# Side-chain replacements in a nanobody directed at prefoldin subunit 2

The surface covered by the nanobody lay on prefoldin subunit 2 from Chlorophyta, where a helix runs through a loop into a pair of strands and a further helix. It combined exposed hydrophobic side chains with charged residues at its margins. All structures and outcomes described here were computed, not measured, and real binding may differ.

Target sequence: MSAEKSPAAGNEQAIVQHFQAMRQEVGQIWTKIGELDMERSEHVLVLNAISPLAADRKCFRLIGGVLVERTVGEVLPAVTRNKEGLEQVIAKLTEQLEAKKKDMAEFQTKYNIRIKGEDGQDQQVASSSKAPQGVLVQ

Starting nanobody sequence: QVQLQESGGGLVQAGGSLRLSCAASGTIDSDSIMGWYRQAPGKEREFVATIESDGSTNYADSVKGRFTISRDNAKNTVYLQMNSLKPEDTAVYYCAVLPLDDPIKIYWGQGTQVTVSS

Structure prediction before any mutation:
């Protein structure tokens, strides 16, 4: 059963829905950055351990769920390249996060959106005639 | 699977000494690298020292000359003798094992707190 909505309630619901979607996307990007940063950090710690080993020393990698015998000389460049790749993806996601945070802040200002429990810091003044009193988001 | 148990942490005055130990239980490759890492509040976990089964050691520059890593292969135990401790050595110290016959992955202990007061 679909819910009926008035024109005024529909406009506020659409604004809240969009803002909440922006908050969710920011949260998802932030979480992904954290996961990748932990993986990057693990690569650094592994490199610290294996970089002083002899290049012909035997070691193993997990490739597609299969354990494959390698040497340190083969693994060290691969782990280094993976770490550098993680750094590049993190940098891209960080740029995306900052851009999305900016978009969200502009949307919040445009519609004078207030988040419950954050009142009393900085009040935002509506600049749009469509949302003169603002929208409360929980 | 490898289970690691650290001991020997605590509170010590600057200039003092502590000795950490970490016993590994379960099946451990005799060729595994054992070591110590540390994590101060608000910082990334960082390398302190590693030791290979043949006794070869590697140290972070910040601890060279003050810390000594050793291992007892028969007991699967790694030790960290920490001398001339400084407030900046304050951290949770983690025992680590890197088996070379499994996928390259570090197995971590639970950590032991070391606090150096000035």

Residues are numbered sequentially along each chain, not by an antibody scheme. In the starting model, the binder's framework residues Tyr37, Arg45 and Trp108 gathered around target Leu45, CDR1 and CDR2 met target Leu53 and Arg57, and CDR3 reached the strand carrying target Phe60. Each variant was compared with its parent sequence, the best design up to that point.

## 1. Glu52Gly and Ile106Val

The Glu52Gly, Ile106Val variant was predicted to bind far worse than the parent sequence. Binder Glu52 had formed a salt bridge with target Arg57 and touched Leu53, while binder Ile106 had rested on target Leu45 and Val46, with a backbone hydrogen bond to Glu42. The variant could not be placed reliably. Losing the charge, shortening the hydrophobic side chain, or both may have been responsible.

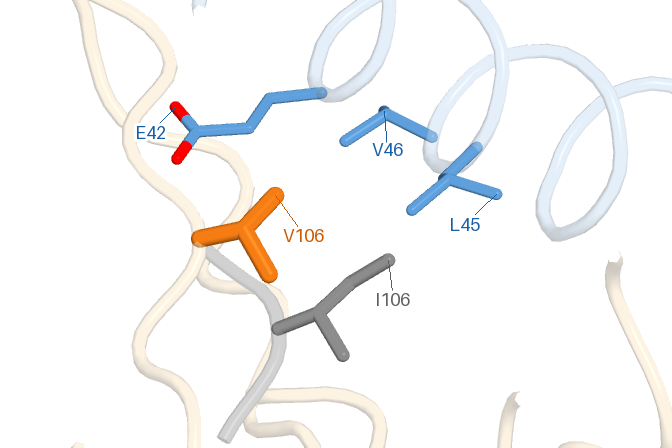
Ile106Val, with the old side chain in gray, the new one in orange, and target Glu42, Leu45 and Val46 in blue. Throughout, dashed lines are the polar contacts of just the one model drawn; only those that persist from model to model count as bonds in the text.

## 2. Ile33Phe and Leu100Ile

With Ile33Phe and Leu100Ile, modelled binding was much weaker. Both original residues had touched target Leu53, and binder Leu100 had also contacted target Arg57 and Cys59 while pairing its backbone with Phe60. No dependable complex emerged. A larger ring in CDR1 or branching nearer the CDR3 backbone could have spoiled the fit despite preserving hydrophobicity.

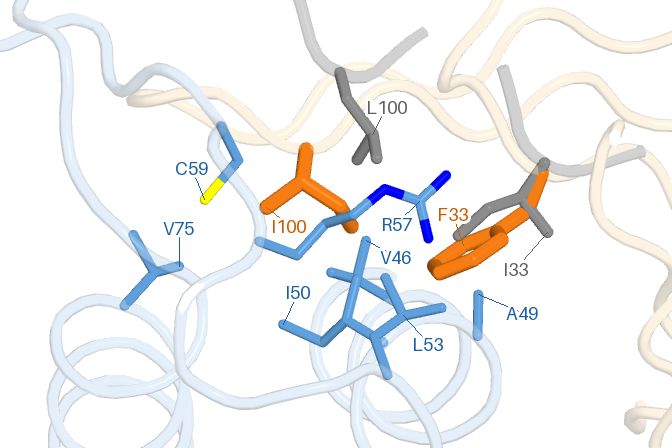
Leu100Ile and Ile33Phe laid onto the parent's pose, near target Leu53, Arg57 and Cys59.

## 3. Asp31Trp and Leu98Thr

Assessed computationally, the Asp31Trp, Leu98Thr variant greatly underperformed the parent sequence. Binder Asp31 had held target Arg57 through a salt bridge and a backbone hydrogen bond, whereas binder Leu98 had only grazed target Ala49 and Ile50. Loss of the charge pair was a plausible cause, but the variant had no trustworthy pose, and the threonine may also have contributed.

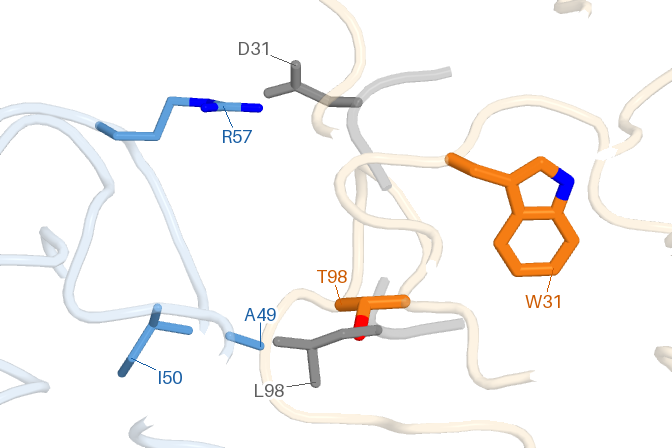
Leu98Thr and Asp31Trp laid onto the parent's pose, with target Ala49, Ile50 and Arg57.

## 4. Leu100Tyr

The single replacement Leu100Tyr loosened the binder's predicted hold. Leucine had fitted among target Leu53, Arg57 and Cys59, a space that may not have suited a longer, rigid aromatic side chain. The new complex was too uncertain to confirm this, and the starting design remained the parent sequence.

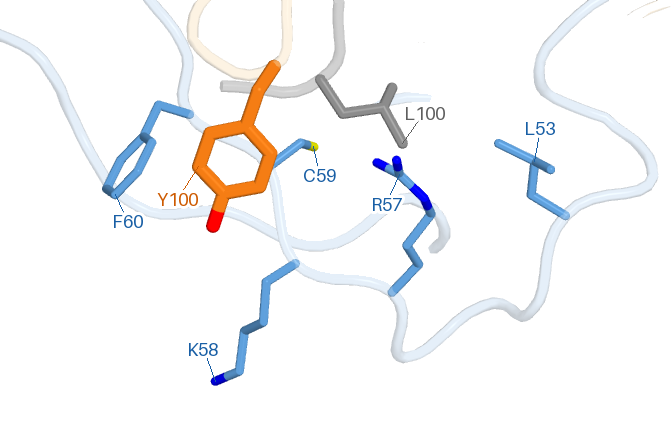
Leu100Tyr beside target Leu53, Arg57, Cys59 and Phe60.

## 5. Leu100Tyr and Asp101Met

For Leu100Tyr combined with Asp101Met, the prediction was, in a word, better. The pose shifted, and binder Tyr100 now lay against target Phe60, Leu62 and Leu67. Whereas binder Asp101 had leaned on target Phe60, Met101 reached target Ile50 and took over the backbone hydrogen bond to Phe60. Binder Asp102 gained a salt bridge to target Arg61 and a backbone bond to Leu62, and binder Asp31 paired with target Lys58. Binder Ile33 and Ile106 lost their packing against target Leu53 and Leu45, respectively.

Comparison with variant 4 showed that methionine made the difference when tyrosine was present, probably by letting position 101 occupy a hydrophobic site and freeing the ring to lie on the strands. Both replacements were carried forward.

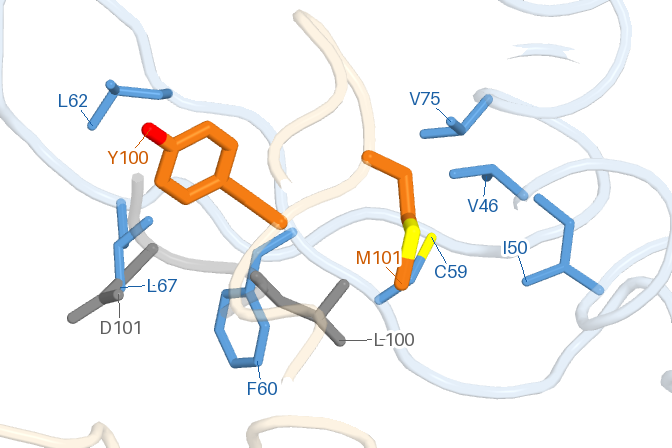
Leu100Tyr and Asp101Met, with the old binder laid onto the new pose, near target Ile50, Phe60, Leu62 and Leu67.

## 6. Ile104Pro

In the modelled complex, the Ile104Pro variant bound more favorably than the parent sequence. Proline kept isoleucine's contacts with target Glu42, His43 and Val46 but gave up Val79, which binder Asp102 picked up. Binder Met101 gained target Val46 and binder Ile106 recovered its backbone bond to target Glu42, although binder Pro103 slipped away from target Leu62. Proline restricts the backbone and may have steadied a suitable CDR3 shape. It was retained.

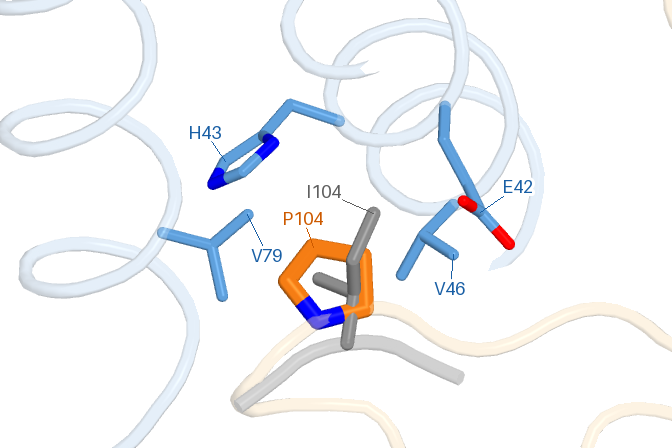
Ile104Pro with target Glu42, His43, Val46 and Val79.

## 7. Asp102Val and Lys105Tyr

The Asp102Val, Lys105Tyr variant was expected to bind far worse. Binder Val102 touched target Arg61 and Val75 but lacked aspartate's salt bridge to Arg61 and backbone bond to Leu62. Binder position 105 stayed peripheral, while Met101 and Pro104 lost contact with target Val46 and Glu42, respectively. The missing polar bonds offered the likeliest explanation, although neither replacement was tested alone.

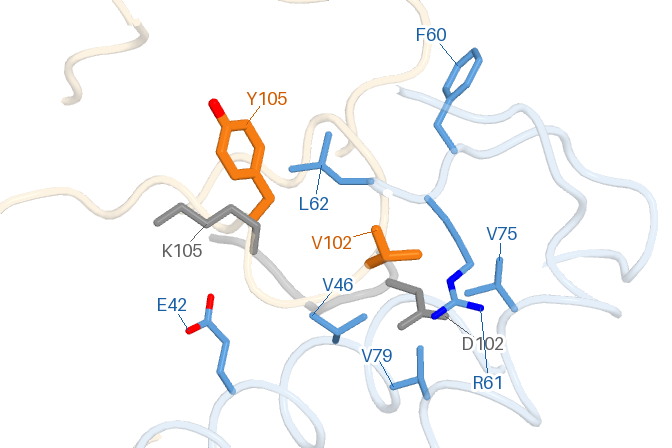
Asp102Val and Lys105Tyr with target Glu42, Arg61, Leu62 and Val75.

## 8. Tyr100Thr and Asp102Ile

With Tyr100Thr and Asp102Ile, predicted binding was much poorer. Threonine was probably too small to cover target Phe60, Leu62 and Leu67 as tyrosine had, and isoleucine could not reproduce aspartate's charge pairing with target Arg61. No reliable arrangement was found, and the two effects could not be separated.

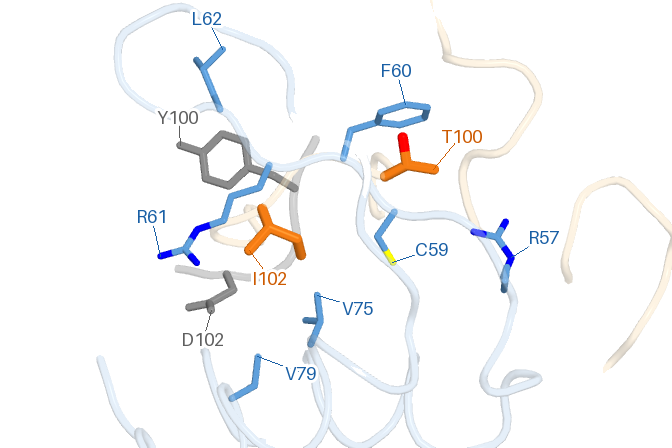
Asp102Ile and Tyr100Thr near target Phe60, Arg61, Leu62 and Val79.

## 9. Pro99Ala

The Pro99Ala variant underperformed the parent sequence in the calculations. Proline had only brushed target Phe60 and Leu67, and alanine still brushed Phe60, so direct contacts explained little. In CDR1, binder Asp31 left target Phe60 and added contacts with Arg57 and Lys58, while binder Ile33 met target Arg57. The proline may have mattered for positioning the loops.

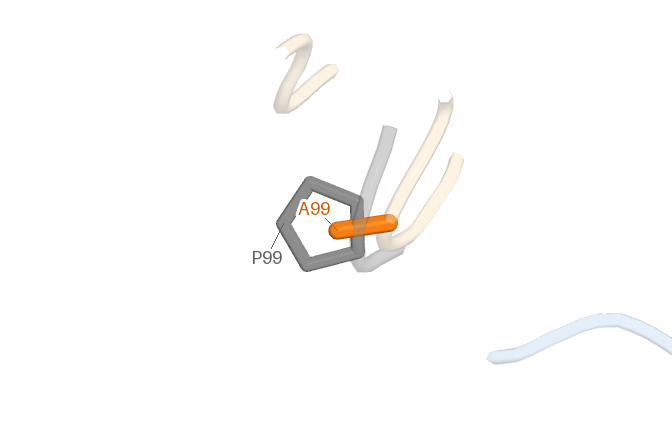
Pro99Ala, with no target residue close enough to be drawn.

## 10. Asp31Glu and Leu98Asp

Asp31Glu together with Leu98Asp left the computed hold far looser. Binder Asp31 had paired with target Lys58 and touched Phe60; glutamate kept the charge but lengthened the reach. Binder Leu98 had scarcely met target Val46 and Ala49, yet a carboxylate near that nonpolar surface could be costly to strip of water. Without a credible pose, either explanation remained conjecture.

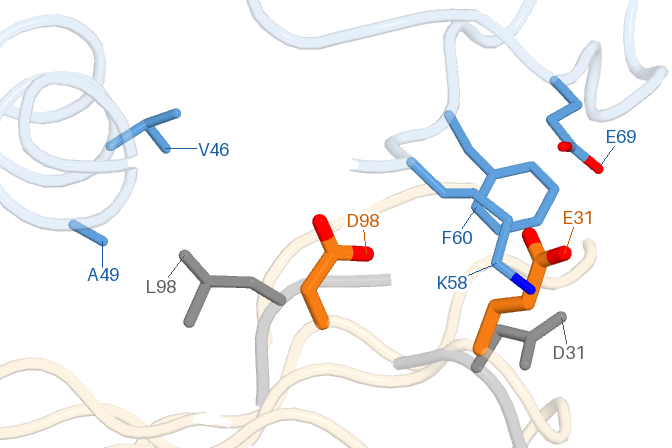
Asp31Glu and Leu98Asp laid onto the parent's pose, with target Val46, Ala49, Lys58 and Phe60.

## 11. Asn58Val and Met101Val

The predicted verdict on Asn58Val with Met101Val was an improvement. At binder position 58, valine gave up a hydrogen bond to the backbone of target Ala49 but extended the packing from Pro52 to Leu53. Binder Val101 preserved methionine's contacts with target Val46, Ile50 and Cys59 and its backbone bond to Phe60. Broader nonpolar coverage by CDR2, a less flexible side chain in CDR3, or both could have helped. Both entered the parent sequence.

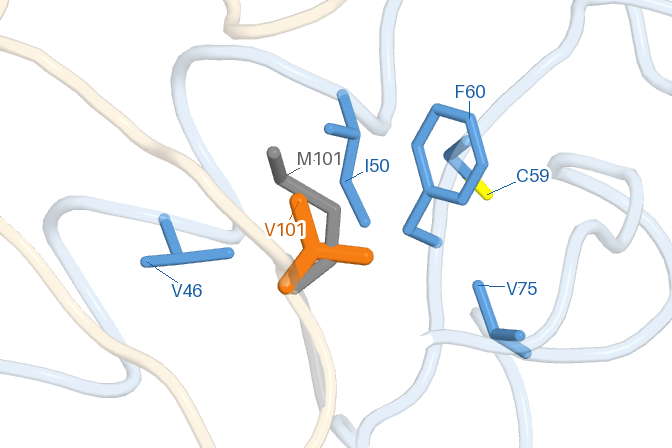
Met101Val among target Val46, Ile50, Cys59 and Phe60.

## 12. Tyr100Ile

In the modelled complex, the Tyr100Ile variant bound far less favorably than the parent sequence. Isoleucine abandoned tyrosine's patch on target Phe60, Leu62 and Leu67, moving to Ile50 and Cys59 and bonding to the Phe60 backbone. It thus took the place of binder Val101, which shifted onto target Phe60. Binder Ser56 and Val58 also lost target Arg57 and Leu53, respectively. CDR3 appeared to have slipped along the strand.

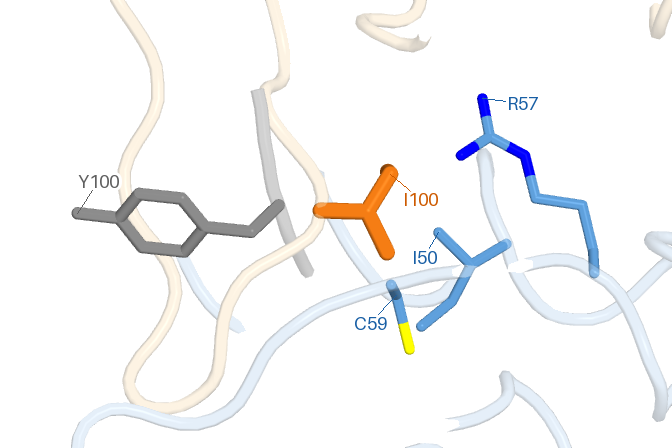
Tyr100Ile, with the old binder laid onto the new pose, near target Ile50, Arg57 and Cys59.

## 13. Tyr100Val

The Tyr100Val variant was also predicted to bind far worse. Valine likewise moved to target Ile50 and Cys59 and bonded to the Phe60 backbone, and the same CDR2 contacts disappeared. Together, these single replacements suggested that hydrophobicity was insufficient at position 100, where the broad ring helped maintain the loop's alignment.

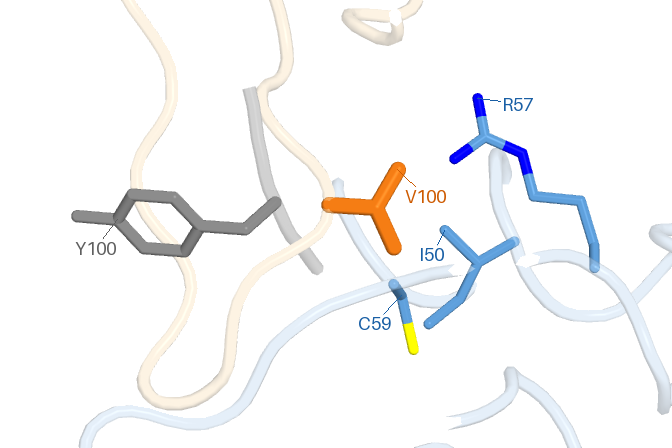
Tyr100Val, with the old binder laid onto the new pose, near target Ile50, Arg57 and Cys59.

## 14. Val101Asp

With Val101Asp, modelled binding was much weaker. Valine had nestled among target Val46, Ile50 and Cys59, which offered no partner for a charge, and the variant could not be positioned with confidence. Aspartate had been tolerated in the starting pose, where binder Leu100 made the backbone bond to target Phe60. Beside Tyr100, as in variant 4, it seemed unable to assume that role.

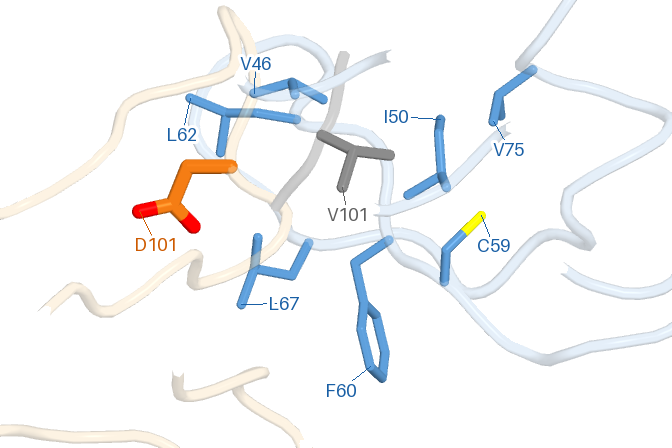
Val101Asp laid onto the parent's pose, with target Val46, Ile50, Cys59 and Phe60.

## 15. Glu52Gln and Ser56Ile

Assessed computationally, the Glu52Gln, Ser56Ile variant outperformed the parent sequence. Both binder positions faced target Arg57: position 52 exchanged a salt bridge for a hydrogen bond, and position 56 exchanged a hydrogen bond for packing. Arginine offers an aliphatic stem and a flat face as well as a charge, which may explain why this combination suited it. The replacements were carried forward together, their separate contributions unresolved.

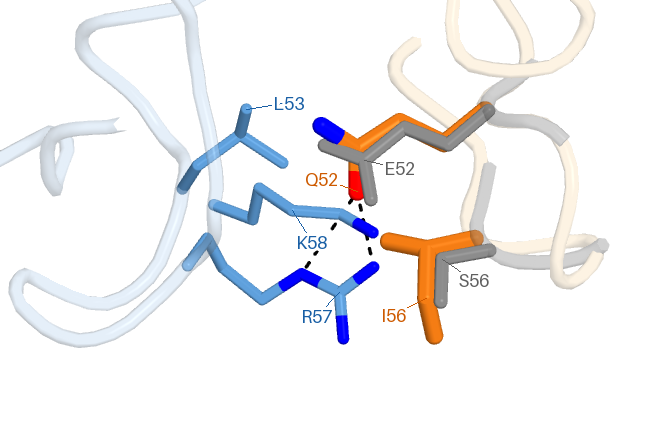
Glu52Gln and Ser56Ile with target Leu53, Arg57 and Lys58.

## 16. Thr50Asn and Pro103Phe

Thr50Asn with Pro103Phe greatly loosened the predicted hold. Binder Asn50 retained little of threonine's contact with target Ala49. Binder Pro103 had hardly reached target Leu62, but in a shifted pose Phe103 contacted target Ile50, Leu53, Cys59, Val72 and Val75 and bonded to the Phe60 backbone. Although CDR1 gained contacts with target Leu53 and Arg57, binder Asp31 lost target Lys58 and Phe60, and binder Phe47 lost target Asn48. Extensive local packing apparently failed to compensate for the wider rearrangement.

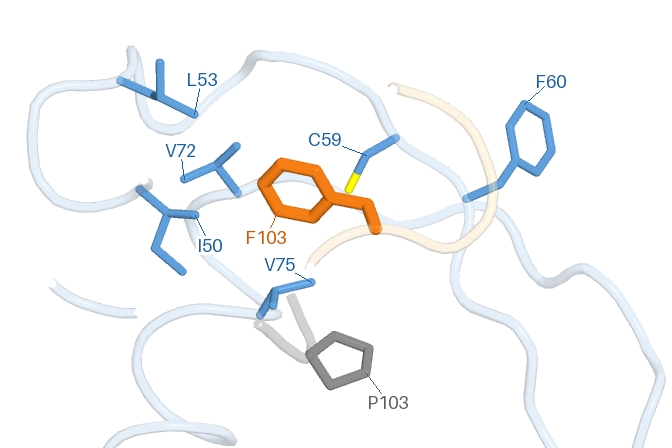
Pro103Phe, with the old binder laid onto the new pose, among target Ile50, Leu53, Cys59, Phe60, Val72 and Val75.

## 17. Ile56Ser and Pro99Glu

For Ile56Ser with Pro99Glu, the prediction was, in short, worse. Binder Ser56 returned to hydrogen bonding with target Arg57 in place of packing, while binder Glu99 met target Leu67 more fully than proline had. The result was consistent with a benefit from isoleucine, but also with the cost of removing Pro99 seen in variant 9. Neither replacement was kept.

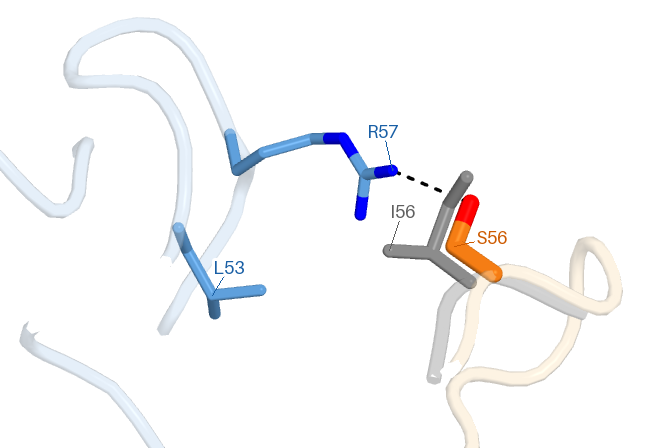
Ile56Ser beside target Leu53 and Arg57.

## The resulting design and the target's preferences

The best design was variant 15, which carried Glu52Gln, Ser56Ile, Asn58Val, Leu100Tyr, Asp101Val and Ile104Pro relative to the start. It was predicted to bind far better than the starting nanobody, through a confidently modelled interface.

Final sequence: QVQLQESGGGLVQAGGSLRLSCAASGTIDSDSIMGWYRQAPGKEREFVATIQSDGITVYADSVKGRFTISRDNAKNTVYLQMNSLKPEDTAVYYCAVLPYVDPPKIYWGQGTQVTVSS

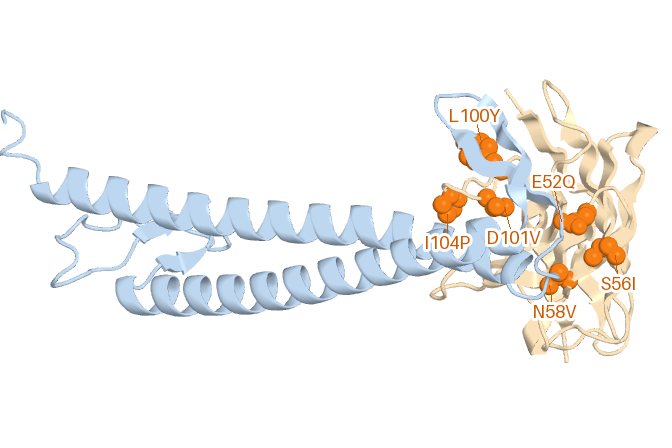
The final complex, with the target in pale blue, the binder in pale orange and side chains that differ from the start as orange spheres.

The predictions favored a CDR3 paired backbone to backbone with target Phe60 and Leu62. Within it, they preferred tyrosine at 100 over target Phe60, Leu62 and Leu67, a nonpolar residue at 101 against target Val46, Ile50 and Cys59, and aspartate at 102 opposite target Arg61. Prolines at 99 and 104 probably supported this shape.

Around that core, the favored binder met target Arg57 with polar Gln52, acidic Asp54 and nonpolar Ile56, covered target Pro52 and Leu53 with Val58, and paired Asp31 with target Lys58. Its Tyr37, Ile106 and Trp108 surrounded target Leu45, although the framework residues were never varied.

The predictions disfavored small branched residues at 100, aspartate at 101 beside the tyrosine, and loss of Pro99. On the weaker evidence of paired replacements, they also argued against losing Asp31 or Asp102, making position 98 polar, or placing a large ring at 103.